The target is a bacterial L,D-TPase catalytic domain-containing protein.

Target sequence: MKNIAWLVLPVSLLALACKGNNALPAAASIDSIVVYKSKRIMQVYQNKQLLKTYDIALGENPIGHKQYEGDRRTPEGLYYIHDKNPNSTCHKNLGISYPNDADRQHANTLGKPTGGDIKIHGLPNGQGYIGKLHTASDWTYGCIAVTDEEIDELYAHTPVGIPINILP

Starting binder sequence: MDEKIEFIVEVLAEILGEPELIKKAKADLRKLSKKELEKLLKLAQQYKENKDKLSEKQQEKAKKQILKTLVSLLFRKKYKKEDQ

This is the structural model for those sequences.
């Protein structure tokens, strides 16, 4: 009797359990993040496998790349997670490496400061109970918002230095 | 003031069906200015008056506008303090 158990693909059951909206596996380590601004989603990967999709809120001016401080736009382009803060005014955050050299040059041609402190973060402290309803509005000044539970998960699984690609 | 908040809470309970969330939201609604509360009240009143005449798509749009306004008003209070 040959290889019937060999065909029972235990990997396919694990792949089904890990995809979609389930909690990340305990051992997961995110190595890449992609944001689709127009879709209001953020997708996290390990070894080119999609681990999870998060619904997000953006800056109040959600269309177009951030050009200067106060424009309330969320950046577009390739950046990196460059720090992490467990004690944010919005629960926890992951720092995004805005501005890059192109951003600084562009804001300089406008005679304006770039801004900074663009994060992925939770909800304002004391307001985490709003949960997933927060995506009813784009309410940030340019940051990417998720729920408190979602930033807890992202914080635990995201090493500093990984790329984040923020698309239109 | 409490009557206006109770009406908004009644509409939110109908739209959401999330009693624990609505309890906490009620406390935060008390922190809104009169002008902010009236903005939300007006949308809630329009929904309640018109919902039976609206298509399902129109009802969802009205519900979305109420929730968008709620989130915006509640979260903007905190961000205004951070602009310091």
């Amino acid at each position: 009797m040959k290889n019937i158990a060999w065909l029972v693909l235990p990997v396919s059951l694990l792949a089904l359990a890990c995809k979609g909206n389930n909690a990340l596996p305990a051992a997961a380590s995110i190595d890449s993040i992609v944001v689709y601004k127009s879709k209001r989603i953020m997708q996290v990967y390990q070894n080119k496998q999609l681990l999870k999709t998060y619904d997000i809120a953006l800056g109040e001016n959600p269309i177009g790349h951030k050009q200067y401080e106060g424009d309330r736009r969320t950046p577009e382009g390739l950046y990196y997670i460059h720090d992490k803060n467990p004690n944010s005014t919005c629960h926890k955050n992951l720092g995004i490496s805005y501005p890059n050299d192109a951003d600084r040059q562009h804001a300089n041609t406008l005679g304006k400061p770039t801004g900074g402190d663009i994060k992925i973060h939770g909800l304002p402290n004391g307001q985490g109970y709003i949960g997933k309803l927060h995506t009813a509005s784009d309410w940030t000044y340019g940051c990417i918002a998720v729920t408190d539970e979602e930033i807890d998960e992202l914080y635990a699984h995201t090493p500093v230095g990984i790329p984040i690609n923020i698309l239109p | 003031m409490d009557e206006k908040i109770e009406f908004i809470v009644e509409v939110l309970a109908e739209i959401l069906g999330e009693p624990e969330l609505i309890k906490k939201a009620k406390a935060d609604l008390r922190k809104l200015s009169k002008k902010e509360l009236e903005k939300l009240l007006k949308l809630a009143q329009q929904y309640k008056e018109n919902k039976d005449k609206l298509s399902e798509k129109q009802q969802e749009k009205a519900k979305k506008q109420i929730l968008k306004t709620l989130v915006s008003l509640l979260f903007r209070k905190k961000y205004k303090k951070e602009d310091q």

All structures and outcomes here are computed predictions, not laboratory measurements.

## Round 1: F75→A

Binder F75, in helix 4, nestles among target L123, P124, Q127, I130, H134 and W139. For predicted binding, F75→A is severely detrimental. Alanine reaches only W139, which binder V71 now also touches. A methyl group is probably too small to fill this largely nonpolar pocket. The starting sequence remains the working design.

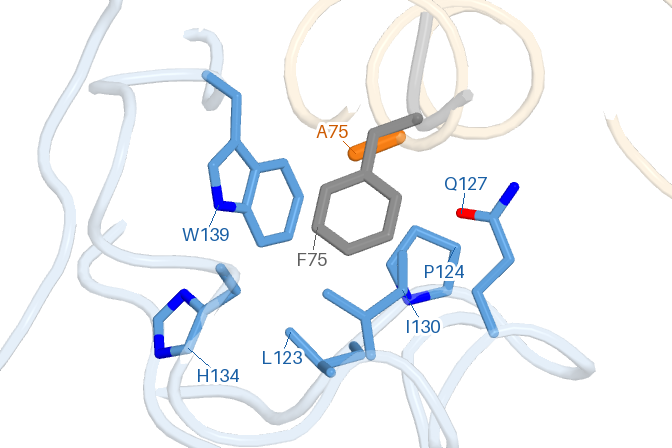
F75→A, with the old side chain gray, the new one orange, and target L123, P124, Q127, I130, H134 and W139 blue. These views use one predicted model apiece and draw its polar contacts as dashes; only those that persist from model to model count as bonds in the text.

## Round 2: K24→G

Binder K24, in helix 2, lies against target Y129. The short version for K24→G: worse predicted binding. Glycine makes a backbone hydrogen bond to Y129 but gives up the packing. Having no side chain may both weaken this contact and loosen the helix. K24 stays.

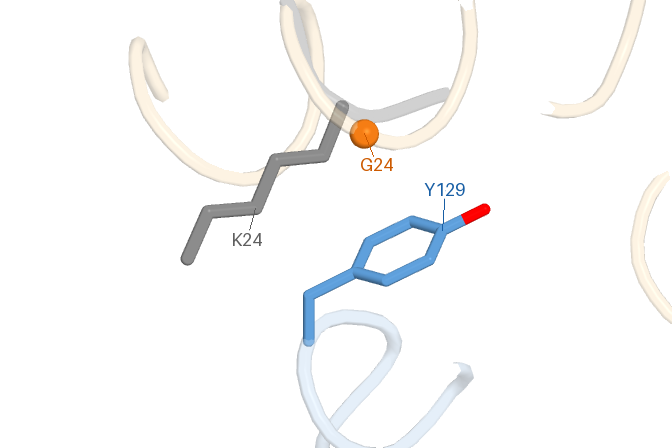
K24→G beside target Y129.

## Round 3: F75→L

This replacement returns to binder F75 and its pocket of target L123, P124, Q127, I130, H134 and W139. Predicted affinity after F75→L stands above that of the working design. Leucine keeps every partner except L123. Nearby, binder V71 gains target L133 and A136, and binder L74 gains target I130, although binder S72 loses its hydrogen bond to target S137.

The pocket seems to need hydrophobic bulk without requiring a ring, and leucine may let the helix settle more snugly. L75 is carried forward.

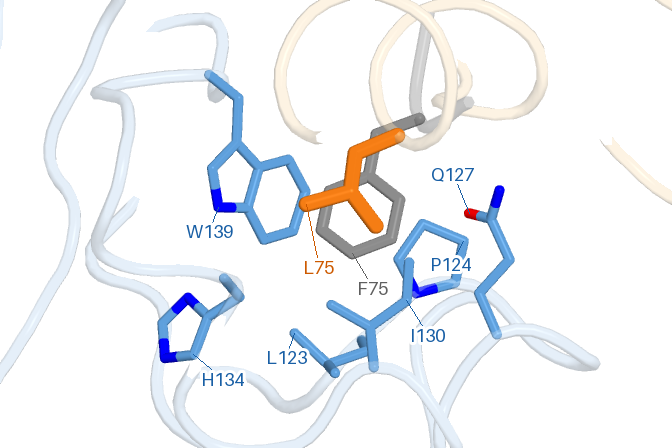
F75→L among target L123, P124, Q127, I130, H134 and W139.

## Round 4: K81→D

Binder K81, in the tail after helix 4, has no consistent target partner. The K81→D variant is predicted to bind about equally well. Aspartate only grazes target T89, probably too lightly to matter, while binder R76 comes near the likewise positive target R72. The replacement is not kept.

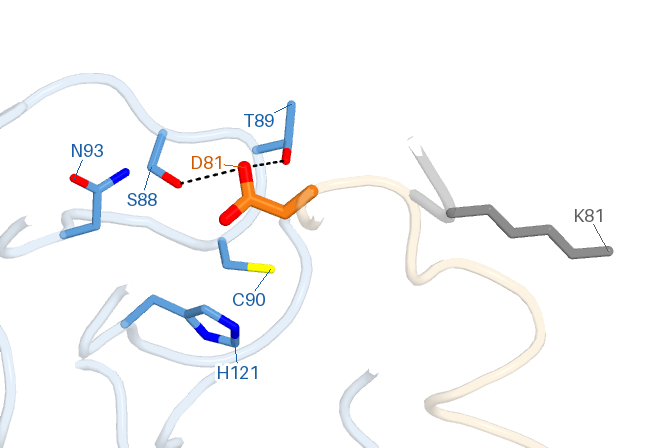
K81→D near target S88, T89 and C90, with the old binder overlaid on the new pose.

## Round 5: L21→V

In the working design, L21 of helix 2 rests on target Y129. The computed effect of L21→V on binding is neutral. Valine still reaches Y129, so a shorter hydrophobic side chain appears sufficient. Elsewhere, binder Q84 loses contact with target Y141. L21 stays.

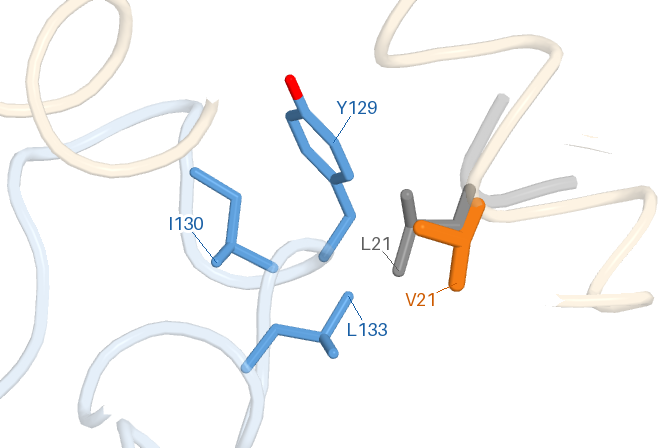
L21→V near target Y129, I130 and L133.

## Round 6: Q84→N

Q84, the binder's terminal residue, leans on target Y141. I'd call Q84→N neutral for predicted binding. The shorter amide leaves Y141 and merely brushes target G116, D117, I118 and C143, suggesting that the original contact contributes little. Q84 is retained.

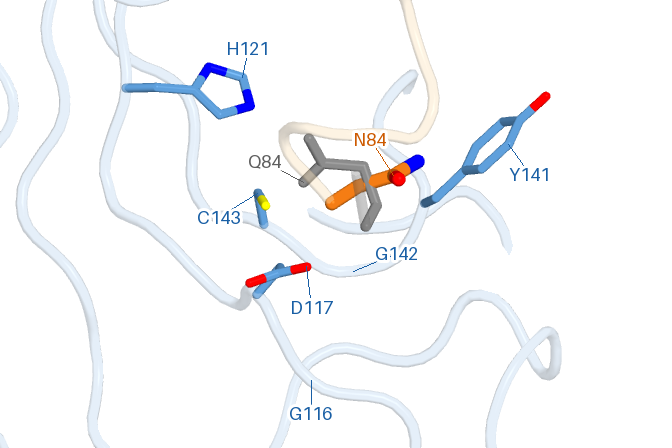
Q84→N near target G116, D117, Y141 and C143.

## Round 7: A25→M, L74→I and R76→Q

Binder A25, in helix 2, touches target Y129. In binder helix 4, L74 contacts target I130 and makes a backbone hydrogen bond to target Q127, while R76 lies against target E60 and W139 and forms a salt bridge with E60. For predicted binding, the three replacements together are beneficial.

M25 spans both Y129 and I130, and I74 keeps the backbone bond but leaves I130. Q76 still lies against W139 and trades the salt bridge for hydrogen bonds to E60 and the W139 backbone. Binder S72 regains its bond to target S137, binder K80 meets target T89, and binder Q84 bonds backbone to backbone with target G70. Binder K68 loses target A136.

Methionine's longer nonpolar reach and glutamine's ability to both donate and accept hydrogen bonds could each help, but their contributions cannot be separated. All three replacements enter the working design.

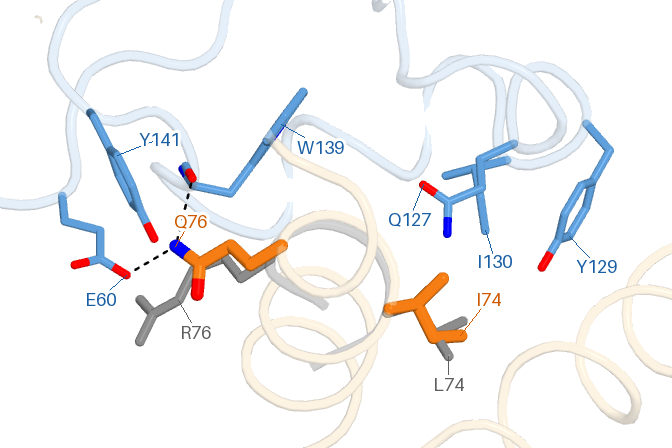
R76→Q and L74→I with target E60, Q127, I130 and W139.

## Round 8: K81→E

Binder K81 now touches target Y141 and sits near the positive target R72. The short version for K81→E: no expected change in binding. Glutamate keeps Y141 and removes the like-charge pairing, but binder K80 and Q84 lose target T89 and G70, respectively. These changes may cancel, or each may be minor. K81 stays.

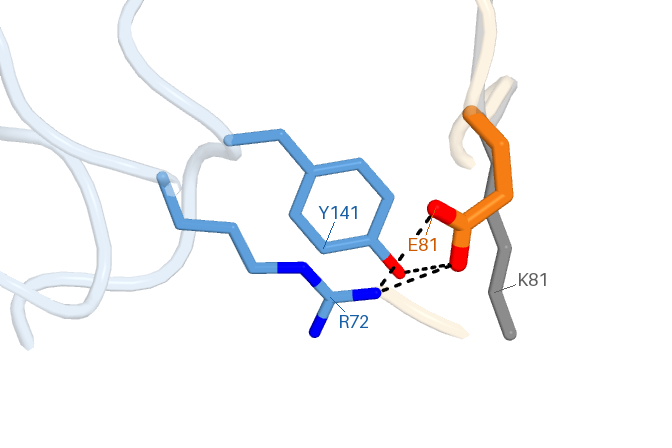
K81→E beside target R72 and Y141.

## Round 9: K24→A

Binder K24 still rests against target Y129. Modelled affinity after K24→A is about level with that of the working design. Alanine preserves the packing, though binder K80 leaves target T89. Set against glycine, this suggests that one methyl group is enough to support the contact or the helix. The replacement is not adopted.

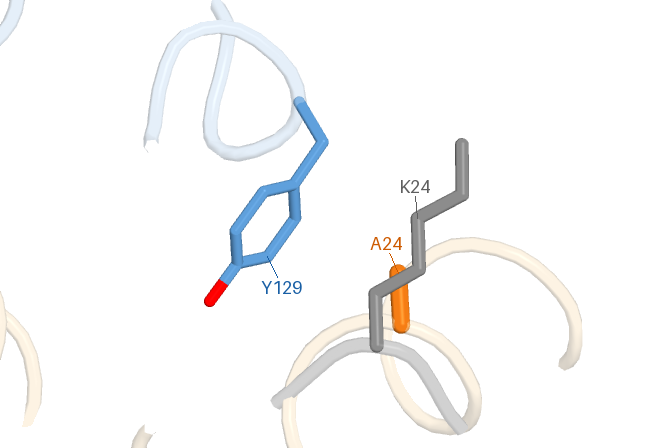
K24→A beside target Y129.

## Round 10: K80→E

Binder K80, in the tail, contacts target T89. The K80→E variant is expected to bind about as well as the working design. Glutamate leaves T89 and only skims target Y141, so neither the T89 contact nor the positive charge looks essential. K80 remains.

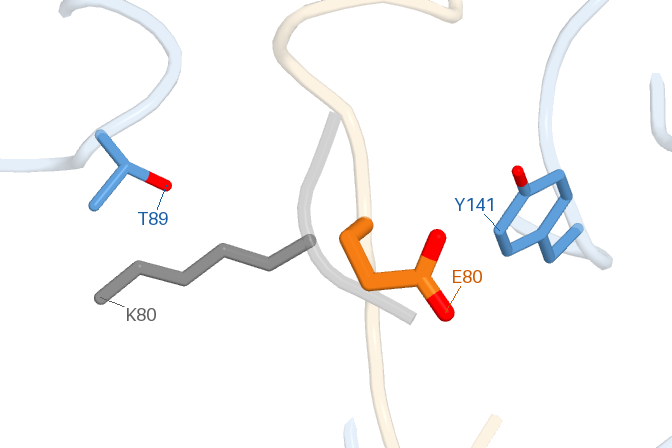
K80→E near target T89 and Y141.

## Round 11: S72→G, K78→R and K81→Q

In helix 4, binder S72 hydrogen-bonds to target S137, and binder K78 bonds to the target N125 backbone while lying along target Q127. Binder K81 touches target Y141, near R72. The combined effect on predicted binding is neutral.

Glycine loses the S137 bond, arginine reproduces both K78 contacts, and glutamine keeps Y141 without the charge. Binder K68 and I74 pick up target A136 and I130, respectively. The serine bond may be dispensable, or the other changes may compensate. None of the three is kept.

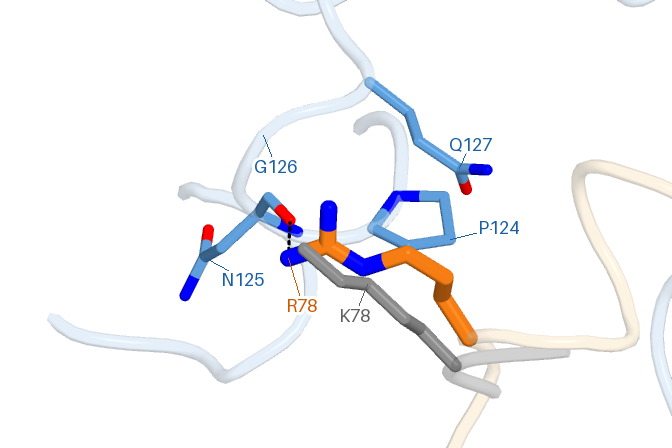
K78→R beside target P124, N125, G126 and Q127.

## Round 12: L21→I, Y79→W and D83→N

Binder L21 touches target Y129. Binder Y79, just past helix 4, fits among target C90, H121, W139, T140 and Y141 and hydrogen-bonds to H121. Binder D83 lies against the likewise negative target E69 and shares a backbone hydrogen bond with target G116. I'd call this combination a loser for predicted binding.

I21 keeps Y129, but W79 loses T140 and H121, including the hydrogen bond, and N83 only grazes G116. Binder S72, K80 and Q84 also lose their links to target S137, T89 and G70, respectively. Tryptophan, bulkier and lacking tyrosine's hydroxyl, is a plausible cause, but it is not tested alone. The working design is unchanged.

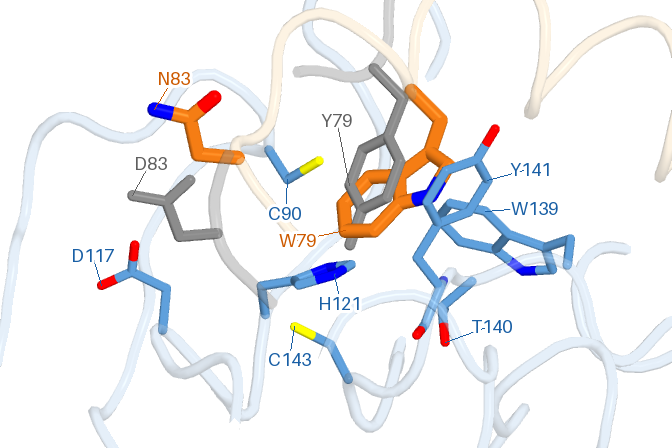
Y79→W and D83→N with target C90, D117, H121, W139, T140 and Y141.

## Round 13: K24→E

This replacement reverses the charge of binder K24, which touches target Y129. For computed binding, K24→E is neutral. Glutamate lies against the tyrosine as lysine and alanine do, so having a side chain seems to matter more than its charge. K24 stays.

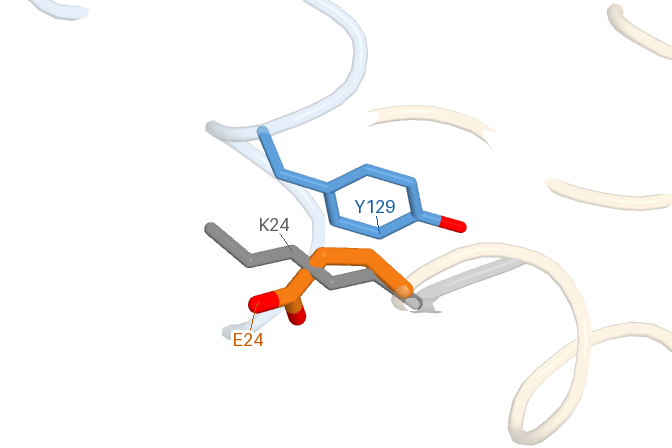
K24→E beside target Y129.

## Round 14: Q76→S

Binder Q76 rests on target W139 and hydrogen-bonds to its backbone and to target E60. The short version for Q76→S: weaker predicted binding. Serine scarcely reaches E60 and loses W139. Binder S72 also loses its bond to target S137, while binder D83 gains one to the target Y141 backbone. Serine is polar but probably too short to bridge E60 and W139. Q76 is retained.

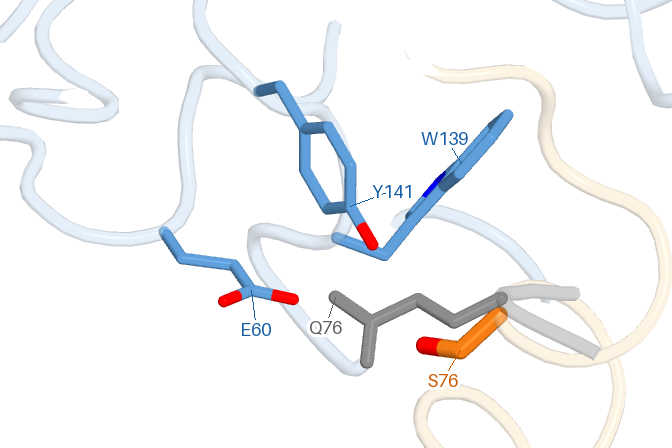
Q76→S near target E60, W139 and Y141.

## Round 15: K78→R, E82→N and Q84→W

Binder K78 contacts target N125 and Q127, and binder E82 sits near the negative target D117. Binder Q84 touches target I118, Y141 and C143, with backbone-mediated hydrogen bonds to target K66, G70, G142 and C143. The triple variant is predicted to bind about equally well.

R78 keeps lysine's contacts, N82 has no stable partner, and W84 exchanges glutamine's whole network for packing against D117. Binder I74 and Q76 gain target I130 and Y141, respectively. The contacts do not readily explain why losing so much costs so little. These replacements are not carried forward.

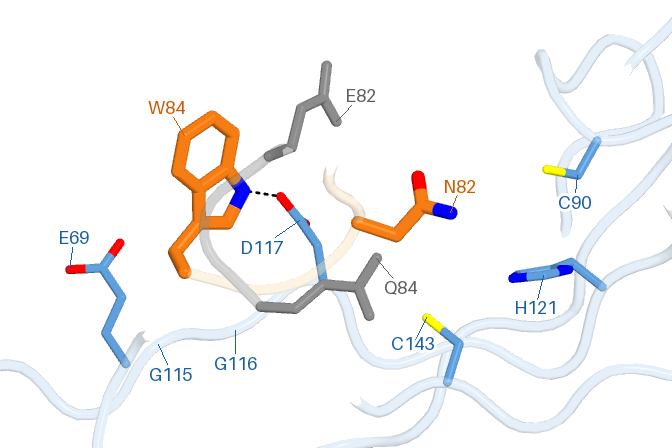
Q84→W and E82→N near target E69, G116, D117 and C143.

## Round 16: D83→S

Binder D83 lies against the acidic target E69 and bonds to target G116, backbone to backbone. Predicted affinity after D83→S is roughly level with that of the working design. Serine keeps that bond, leaves E69 and adds a hydrogen bond to target D117, while binder K80 loses target T89. Polar contacts in a possibly mobile tail may offer little over contacts with water. D83 stays.

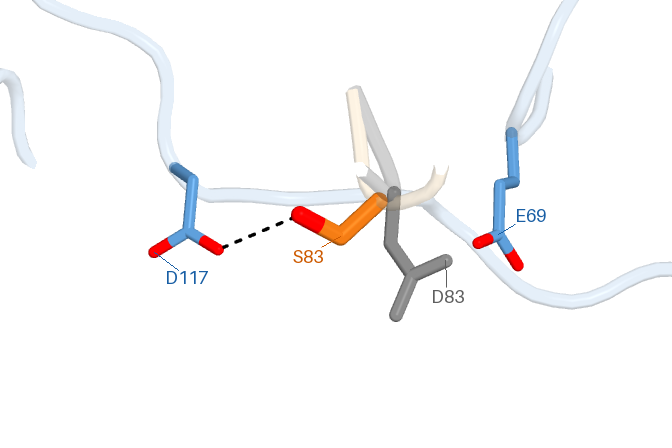
D83→S beside target E69 and D117.

## The resulting design

The best design overall comes from round 7 and carries A25→M, L74→I, F75→L and R76→Q. It is predicted to bind better than the start, with a confidently modelled interface.

Final binder sequence: MDEKIEFIVEVLAEILGEPELIKKMKADLRKLSKKELEKLLKLAQQYKENKDKLSEKQQEKAKKQILKTLVSLILQKKYKKEDQ

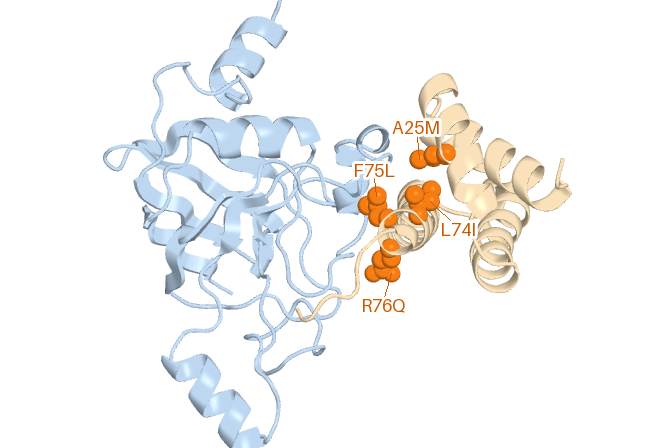
The final complex, with the target pale blue, the binder pale orange, and side chains that differ from the start as orange spheres.

## What this target wants

The predictions favor an interface built around binder positions 75, 76 and probably 79. Position 75 needs hydrophobic bulk among target P124, I130, H134 and W139, with leucine ahead of phenylalanine and alanine far behind. At 76, glutamine bridges target E60 and W139 and outperforms serine. At 79, tyrosine bonded to target H121 is the safer choice, though the evidence against tryptophan comes from a combined replacement.

Binder helix 2 covers target Y129, accepting leucine or valine at 21 and lysine, alanine or glutamate at 24. Binder M25 and I74 are supported only together with Q76. Tail positions 80 to 84 tolerate varied replacements, with no predicted gain from relieving like-charge pairs. The clearest things to avoid are alanine at 75, serine at 76 and glycine at 24.